Client: The target is an Rrf2 family transcriptional regulator from Spirochaetales.

Target sequence: MKLSTRSQYGLRIMLNLGLHVDGKPLQLSEIAARERISEKYLGQIIMPLRASGLVNSVRGSHGGYFLSRPAREITVLQVVEAIEGEISIVDTVGDTGTQRGTITEQPASIAATGRVWRKVSDCIRETLGAFTIEDLLDYYSKEAAVFDFSI

Starting minibinder: GLVIIDEPDYVVAVLNNPSEETLDVMAEALLGLGEKIPERIVLKVMRLIRRSRGGDPEEALEELREERARDPKIKRIRLEISPEQVTLRVTFR

Predicted complex (target, then binder):
């Protein structure tokens, strides 16, 4: 099991938005150049981030994006779930798509094993919820061979 | 590659895979923006980049700070330097 490439890029987008605090919206083209990925693909990733209220935009030829609130108030979990939906460790097709009619009866074996998978999923969500975008900014500032001057 | 974003109230340059040749290209591009960034400041930015890549930024940093402080139009210069990427953002008043 691994997080999708979309989630990884989503976190990188949020990191970039948190790095720039000069009061100007960040253009998608700048993020694309910094992260070495296509502007078109970034546009696809930023849509759910904006739809979920994590990112705001300014319209027009000088438009761009910025965090909707301070980086310390945005969790990694919020970013991942905006992109992926609620995290589940198991494929739900077998759990919900195998019954016809109502979902009032499930085999006891599905209910029993489901308790384990739900617990694991909850632990994953708790862990991701413990990190904020500010934590990512902090980790970024500590990477070797990076000089960051504000003059 | 080099990407330049030239807006009325800020300029961004992103240089991937910096080398002496590409740093010269970056300097030329910045000078070509119709004096939005004074030549003295462009040269001191480039010196700071080169000194930082050599592990000794302190003198160049102080020189750039003094030059920026004397300039009436430039509000802030942000410079990020790594082995793989140089990013410059200049914000104007």
């Amino acid at each position: 099991m691994k997080l999708s490439t979309r989630s990884q890029y989503g976190l990188r987008i949020m990191l970039n938005l948190g790095l720039h605090v000069d009061g100007k919206p960040l253009q998608l083209s700048e993020i694309a150049a910094r992260e070495r990925i296509s502007e078109k693909y970034l546009g696809q990733i930023i849509m759910p981030l904006r739809a979920s209220g994590l990112v705001n935009s300014v319209r027009g030829s000088h438009g761009g994006y910025f965090l909707s609130r301070p980086a310390r108030e945005i969790t990694v979990l919020q970013v991942v779930e905006a992109i992926e939906g609620e995290i589940s460790i198991v494929d739900t097709v077998g759990d919900t798509g195998t019954q016809r009619g109502t979902i009032t009866e499930q085999p006891a074996s599905i209910a029993a094993t489901g308790r384990v998978w739900r617990k694991v999923s909850d632990c994953i969500r708790e862990t991701l919820g413990a990190f904020t975008i500010e934590d990512l900014l902090d980790y970024y500032s500590k990477e070797a061979a990076v000089f960051d001057f504000s003059i | 590659g080099l990407v330049i974003i030239d807006e009325p109230d800020y300029v961004v340059a992103v240089l991937n895979n910096p080398s002496e040749e590409t740093l010269d290209v970056m300097a030329e591009a910045l000078l070509g923006l119709g004096e939005k960034i004074p030549e003295r400041i462009v040269l001191k930015v480039m010196r700071l980049i080169r000194r930082s890549r050599g592990g000794d930024p302190e003198e160049a940093l102080e020189e750039l700070r003094e030059e920026r402080a004397r300039d009436p139009k430039i509000k802030r210069i942000r410079l990020e330097i790594s082995p793989e990427q140089v990013t410059l953002r200049v914000t104007f008043r």

Consultant: Every structure and binding outcome here is a computed prediction, with nothing measured experimentally.

Client: How does changing the binder's glutamate 84 to leucine rank against the start?

Consultant: They look equivalent in predicted binding. Neither docks convincingly, with or without this loop charge.

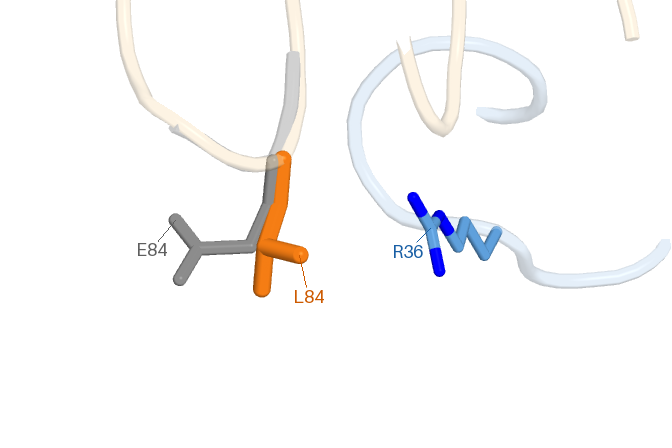
Glutamate 84 to leucine near target Arg36, with the old side chain gray, the new one orange and target residues blue. Dashes in these pictures mark polar contacts in a single prediction; the text goes by what most predictions agree on, which may be fewer bonds.

Client: Is the interaction reinforced by glutamate 7 to histidine?

Consultant: No, it is likely left as is. His7, on the first strand, finds no lasting partner on the target.

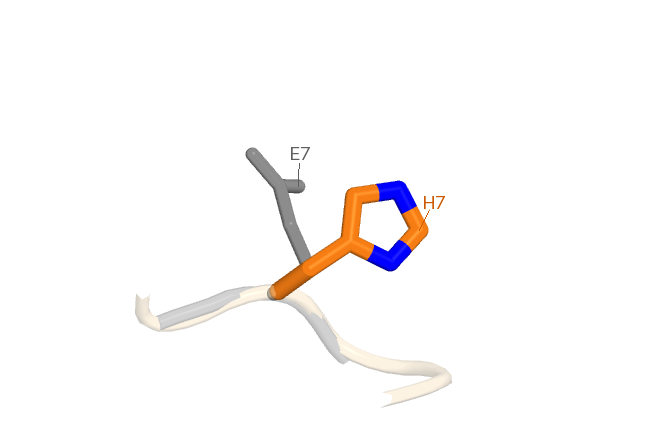
Glutamate 7 to histidine, with the old binder laid onto the new pose and no target residue close enough to draw.

Client: Do arginine 78 to proline and isoleucine 81 to serine hurt?

Consultant: Yes, they likely do. With docking still uncertain, contacts cannot explain it, though proline and the loss of a hydrophobic side chain could each destabilize the third strand.

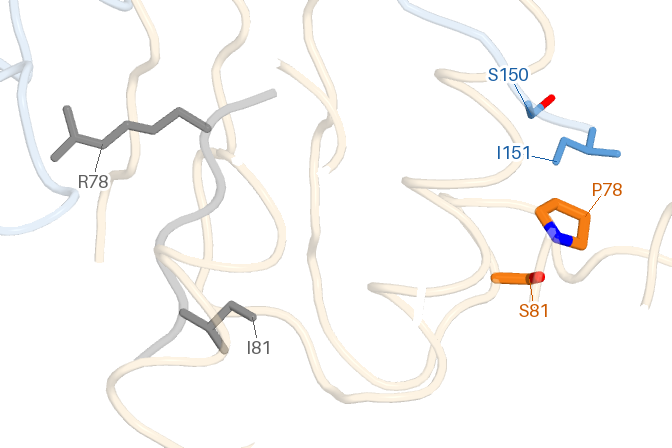
Arginine 78 to proline and isoleucine 81 to serine near target Ser150 and Ile151, with the old binder laid onto the new pose.

Client: What do aspartate 9 to alanine, arginine 76 to phenylalanine and arginine 78 to alanine do to affinity?

Consultant: They leave predicted affinity about the same. Removing these charges from a loop and the third strand yields no settled placement.

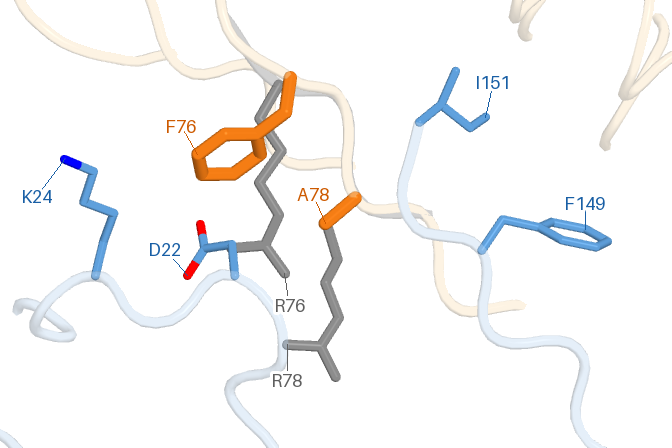
Arginine 76 to phenylalanine and arginine 78 to alanine near target Asp22, Lys24, Phe149 and Ile151, with the old binder laid onto the new pose.

Client: How does glutamate 58 to threonine rank?

Consultant: About level in the predictions. This third-helix substitution leaves the docking unresolved.

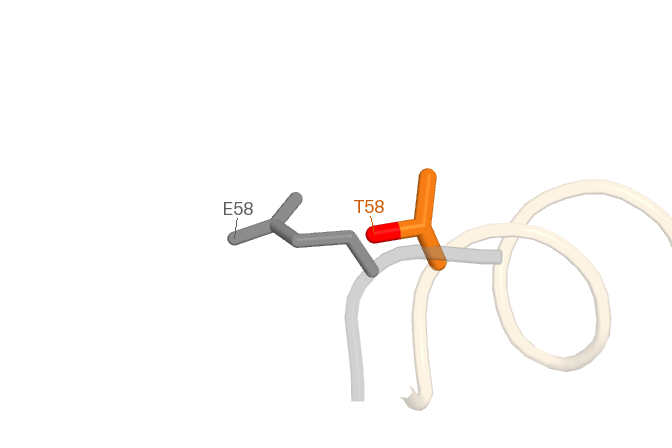
Glutamate 58 to threonine, with no target residue close enough to draw.

Client: Do tyrosine 10 to histidine, arginine 76 to serine and glutamine 85 to leucine reinforce binding?

Consultant: No, it is likely unchanged. These strand residues only graze target Gln27, Ile151 and Tyr140, respectively. The start remains the running best.

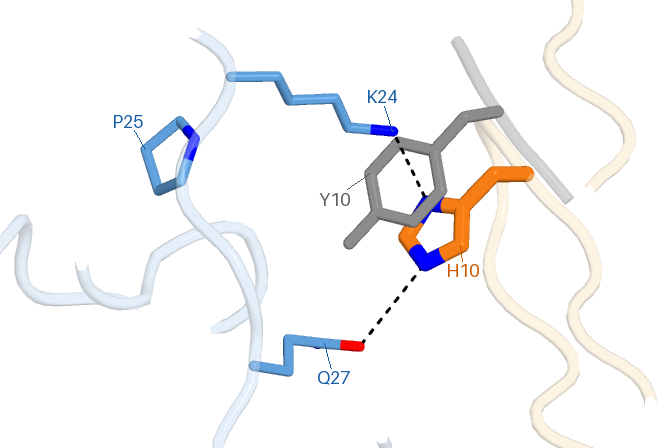
Tyrosine 10 to histidine near target Lys24, Pro25 and Gln27.

Client: Does threonine 87 to tyrosine hurt?

Consultant: No, it should help greatly, and this mutant becomes the running best. Where there was no reliable docking, Tyr87 on the fourth strand now hydrogen-bonds to target Glu30 and rests against Glu30 and Arg34. Its long ring and hydroxyl plausibly anchor the sheet to a target helix that threonine struggles to reach.

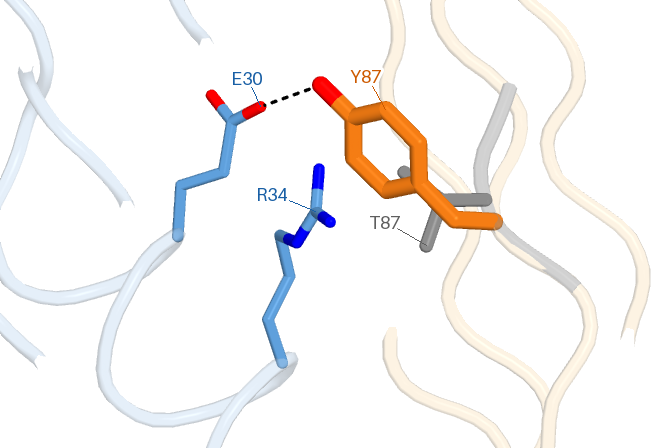
Threonine 87 to tyrosine beside target Glu30 and Arg34.

Client: What do serine 52 to leucine and glutamate 80 to tryptophan do to affinity?

Consultant: They reduce predicted affinity sharply, and the defined pose disappears. Ser52, on the second helix, lay against target Phe147. Glu80, on the third strand, formed a salt bridge with target Arg34 and a hydrogen bond to Tyr140. Tryptophan cannot replace that charge, and either larger residue may crowd the interface.

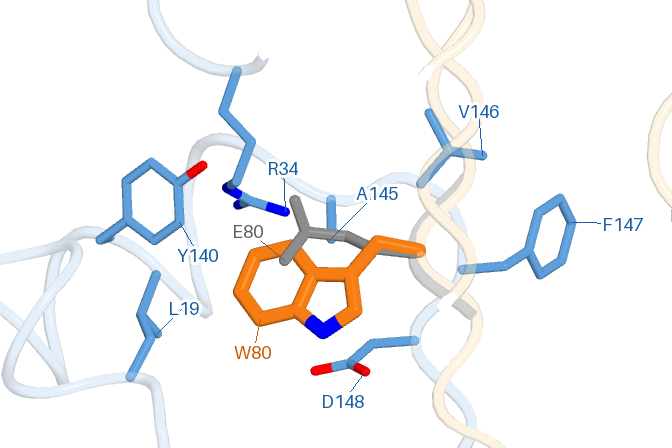
Glutamate 80 to tryptophan among target Arg34, Tyr140, Val146 and Asp148.

Client: How do glutamate 80 to leucine and serine 82 to threonine rank?

Consultant: The running best is predicted to bind more strongly. Leu80 merely touches target Asp148, while Thr82, like serine, skims the target. Losing the bonds to Arg34 and Tyr140 probably outweighs both relief from Asp148's nearby negative charge and new packing elsewhere.

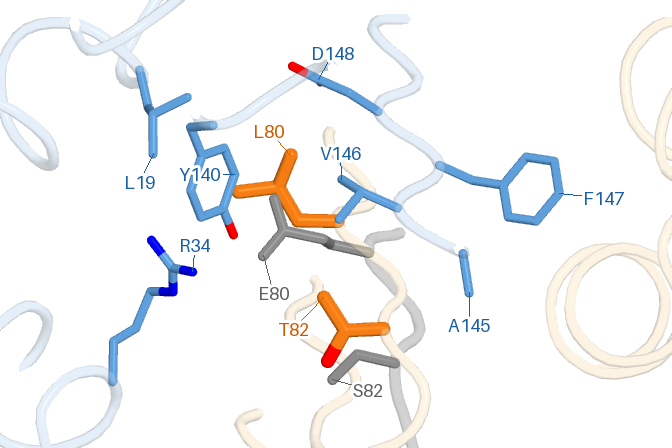
Glutamate 80 to leucine and serine 82 to threonine near target Arg34, Tyr140, Ala145 and Asp148.

Client: Is the interaction reinforced by arginine 68 to phenylalanine and isoleucine 81 to valine?

Consultant: Yes, likely reinforced, making this the running best. Arg68, on the third helix, hydrogen-bonded to the backbone of target Ile151, whereas Phe68 packs against Phe149 and Ser150. Position 81 switches backbone partner from target Phe147 to Ala145, so the strand pairing slides by two residues. Binder Leu48 and Leu61 now meet Phe147, and Leu64 meets Phe149. Better burial of those rings may explain the gain, but neither substitution can be credited alone.

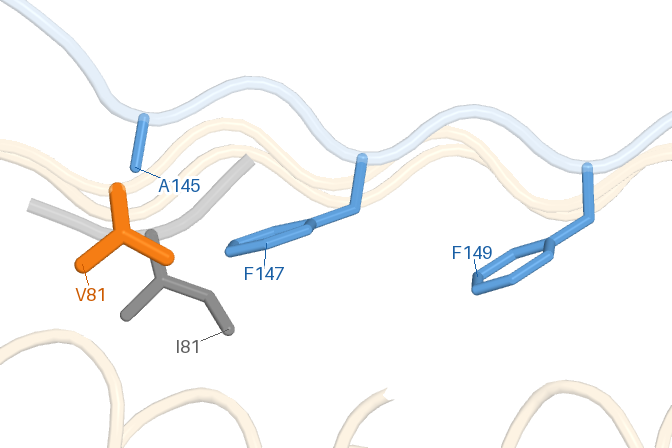
Isoleucine 81 to valine beside target Ala145, Phe147 and Phe149.

Client: Do leucine 48 to serine and arginine 76 to alanine hurt?

Consultant: Yes, severely, by prediction. Ser48, on the second helix, loses target Phe147. Arg76 formed salt bridges with target Asp22 and Asp148 and a hydrogen bond to Val21's backbone, while alanine keeps only a contact with Ser150. Hydrophobic cover and charge pairing go together, so either may matter.

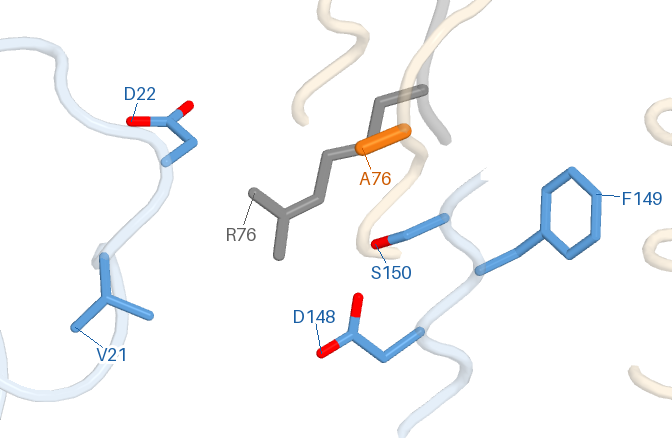
Arginine 76 to alanine near target Val21, Asp22, Asp148 and Ser150.

Client: What do serine 52 to histidine, isoleucine 77 to alanine and leucine 79 to methionine do to affinity?

Consultant: They lower predicted affinity. His52 contacts target Ala145 instead of Phe147, and binder Phe68 loses target Ser150. Positions 77 and 79 keep their backbone bonds and packing with Phe149 and Phe147, though alanine presumably covers less of its ring.

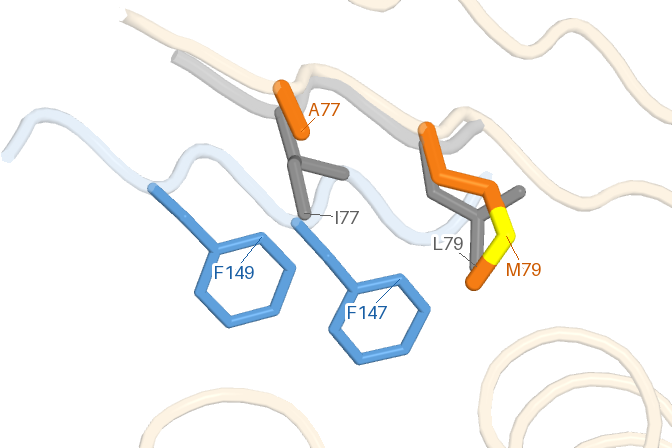
Isoleucine 77 to alanine and leucine 79 to methionine beside target Phe147 and Phe149.

Client: How do arginine 78 to glutamine and leucine 79 to phenylalanine rank?

Consultant: Far below the running best in predicted binding. Neutral Gln78 gives up the salt bridge to target Asp148, and binder Arg76 loses its hold on target Val21. Phe79 touches both Phe147 and Phe149, but the extra aromatic contact does not rescue this mutant.

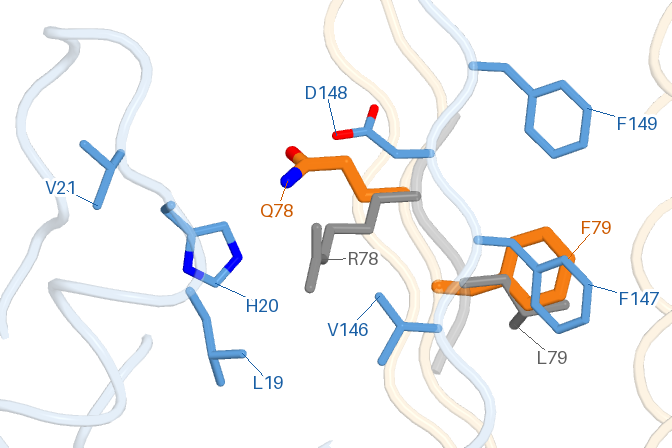
Arginine 78 to glutamine and leucine 79 to phenylalanine near target His20, Phe147, Asp148 and Phe149.

Client: Do arginine 76 to tyrosine, leucine 79 to isoleucine and glutamate 80 to glutamine reinforce binding?

Consultant: No, they likely undermine it. Tyr76 lies against target Val21 and Asp22 without arginine's salt bridges. Gln80 hydrogen-bonds to Arg34, Tyr140 and Asp148 but carries no charge. The pose also slips, with Ile79 pairing with Phe149 instead of Phe147.

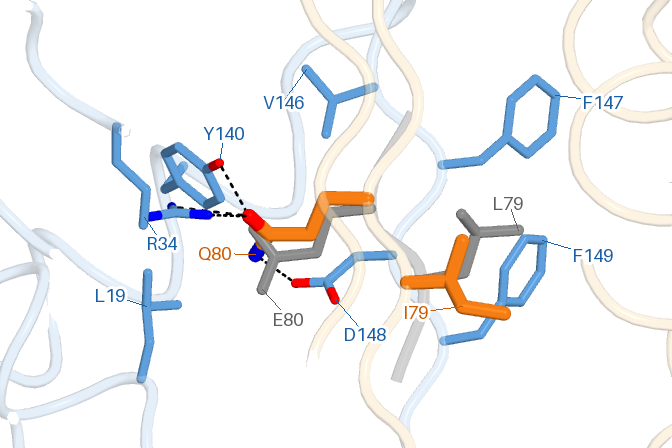
Leucine 79 to isoleucine and glutamate 80 to glutamine near target Arg34, Tyr140, Asp148 and Phe149.

Client: Do leucine 48 to valine, glutamate 80 to leucine and arginine 93 to lysine hurt?

Consultant: Yes, the predicted loss is large. Shorter Val48 no longer reaches target Phe147, Leu80 again forfeits Arg34 and Tyr140, and binder Phe68 leaves Phe149. Terminal Arg93 only brushed target Ile151, so losing that contact probably matters less.

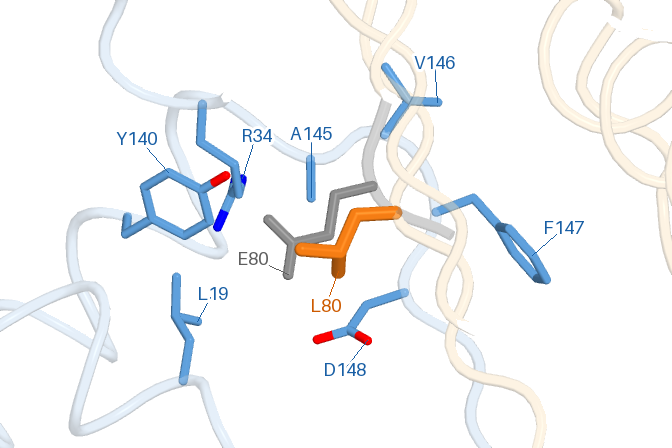
Glutamate 80 to leucine near target Arg34, Tyr140 and Asp148.

Client: What does serine 82 to threonine do to affinity by itself?

Consultant: It leaves predicted affinity essentially alone. Both residues rest against target Ala144, so the added methyl seems merely tolerated. The running best keeps serine.

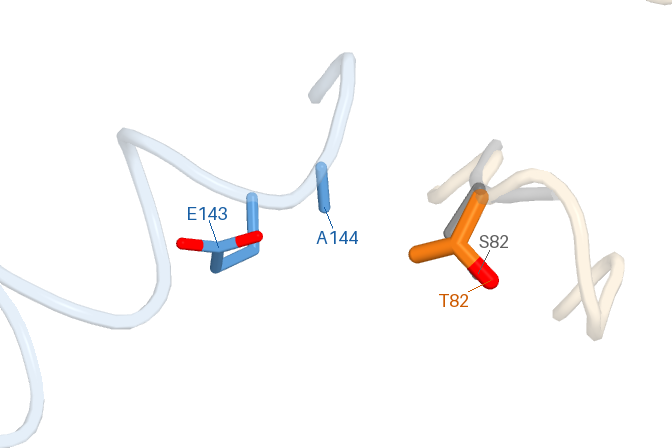
Serine 82 to threonine beside target Glu143 and Ala144.

Client: How do aspartate 9 to methionine, leucine 79 to arginine and glutamate 80 to asparagine rank?

Consultant: The running best is predicted to be far stronger, and the mutant has no dependable pose. Asp9 paired with target Lys24, and Glu80 with Arg34. Both negative charges go, while arginine puts a positive one where leucine covered Phe147. Any of these could contribute.

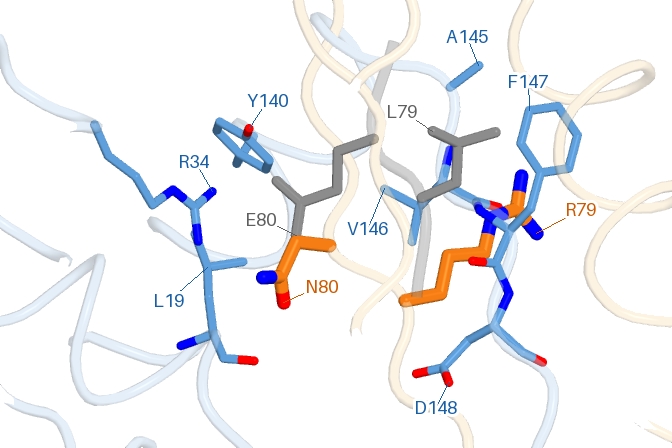
Leucine 79 to arginine and glutamate 80 to asparagine near target Arg34, Tyr140 and Phe147, with the mutant laid onto the earlier design's pose.

Client: Do leucine 31 to lysine, serine 52 to valine and serine 82 to threonine reinforce binding?

Consultant: Yes, they likely do, giving a new running best. Val52 keeps serine's contact with target Phe147 and may suit the ring better as a compact hydrophobic residue, although binder Pro57 loses that contact. Position 31, on the first helix, has no stable target contact before or after. Thr82 still meets Ala144 and made little difference alone, which points toward the other substitutions without separating them.

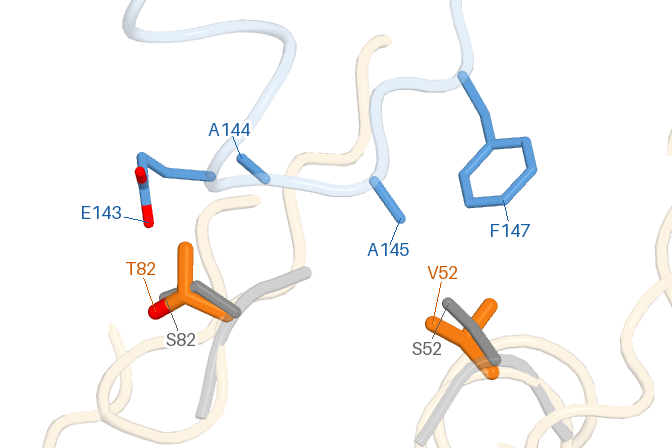
Serine 52 to valine and serine 82 to threonine near target Glu143, Ala144, Ala145 and Phe147.

Client: Which design is best overall?

Consultant: That last mutant, with a confidently modelled interface and far stronger predicted binding than the start. It carries forward Tyr87, then Phe68 and Val81, then Lys31, Val52 and Thr82.

Final sequence: GLVIIDEPDYVVAVLNNPSEETLDVMAEALKGLGEKIPERIVLKVMRLIRRVRGGDPEEALEELREEFARDPKIKRIRLEVTPEQVYLRVTFR

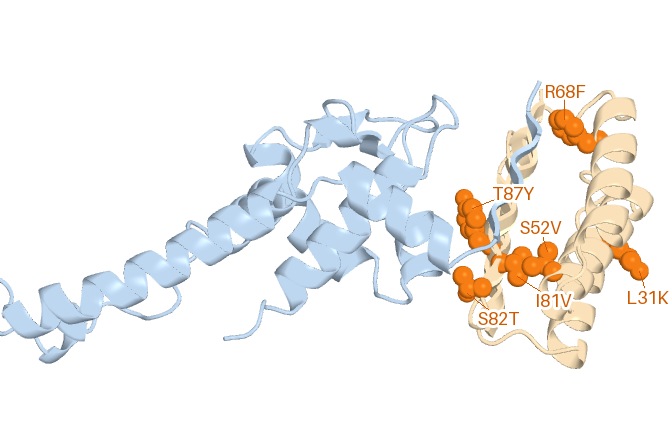
The final complex, with the target pale blue, the binder pale orange and side chains that differ from the start as orange spheres.

Client: What does this target want from a binder?

Consultant: The predictions favor tyrosine at binder position 87, against target Glu30 and Arg34, the only substitution shown to help on its own. They also favor backbone pairing of binder residues 75, 77, 79 and 81 with target Ile151, Phe149, Phe147 and Ala145.

Target Phe147 and Phe149 appear to need hydrophobic cover, supplied by binder Leu48, Val52, Leu61, Leu64, Phe68, Ile77 and Leu79. Around them, matched charges are favored: binder Glu80 with target Arg34, Arg76 with Asp22 and Asp148, Arg78 with Asp148, Asp9 with Lys24, and Arg89 with Asp22 and Glu30. Position 82 accepts serine or threonine.

The predictions argue against neutralizing 76, 78 or 80, shortening 48 or 77, placing leucine or histidine at 52, or replacing Leu79, though each of these warnings comes from mutants with several substitutions.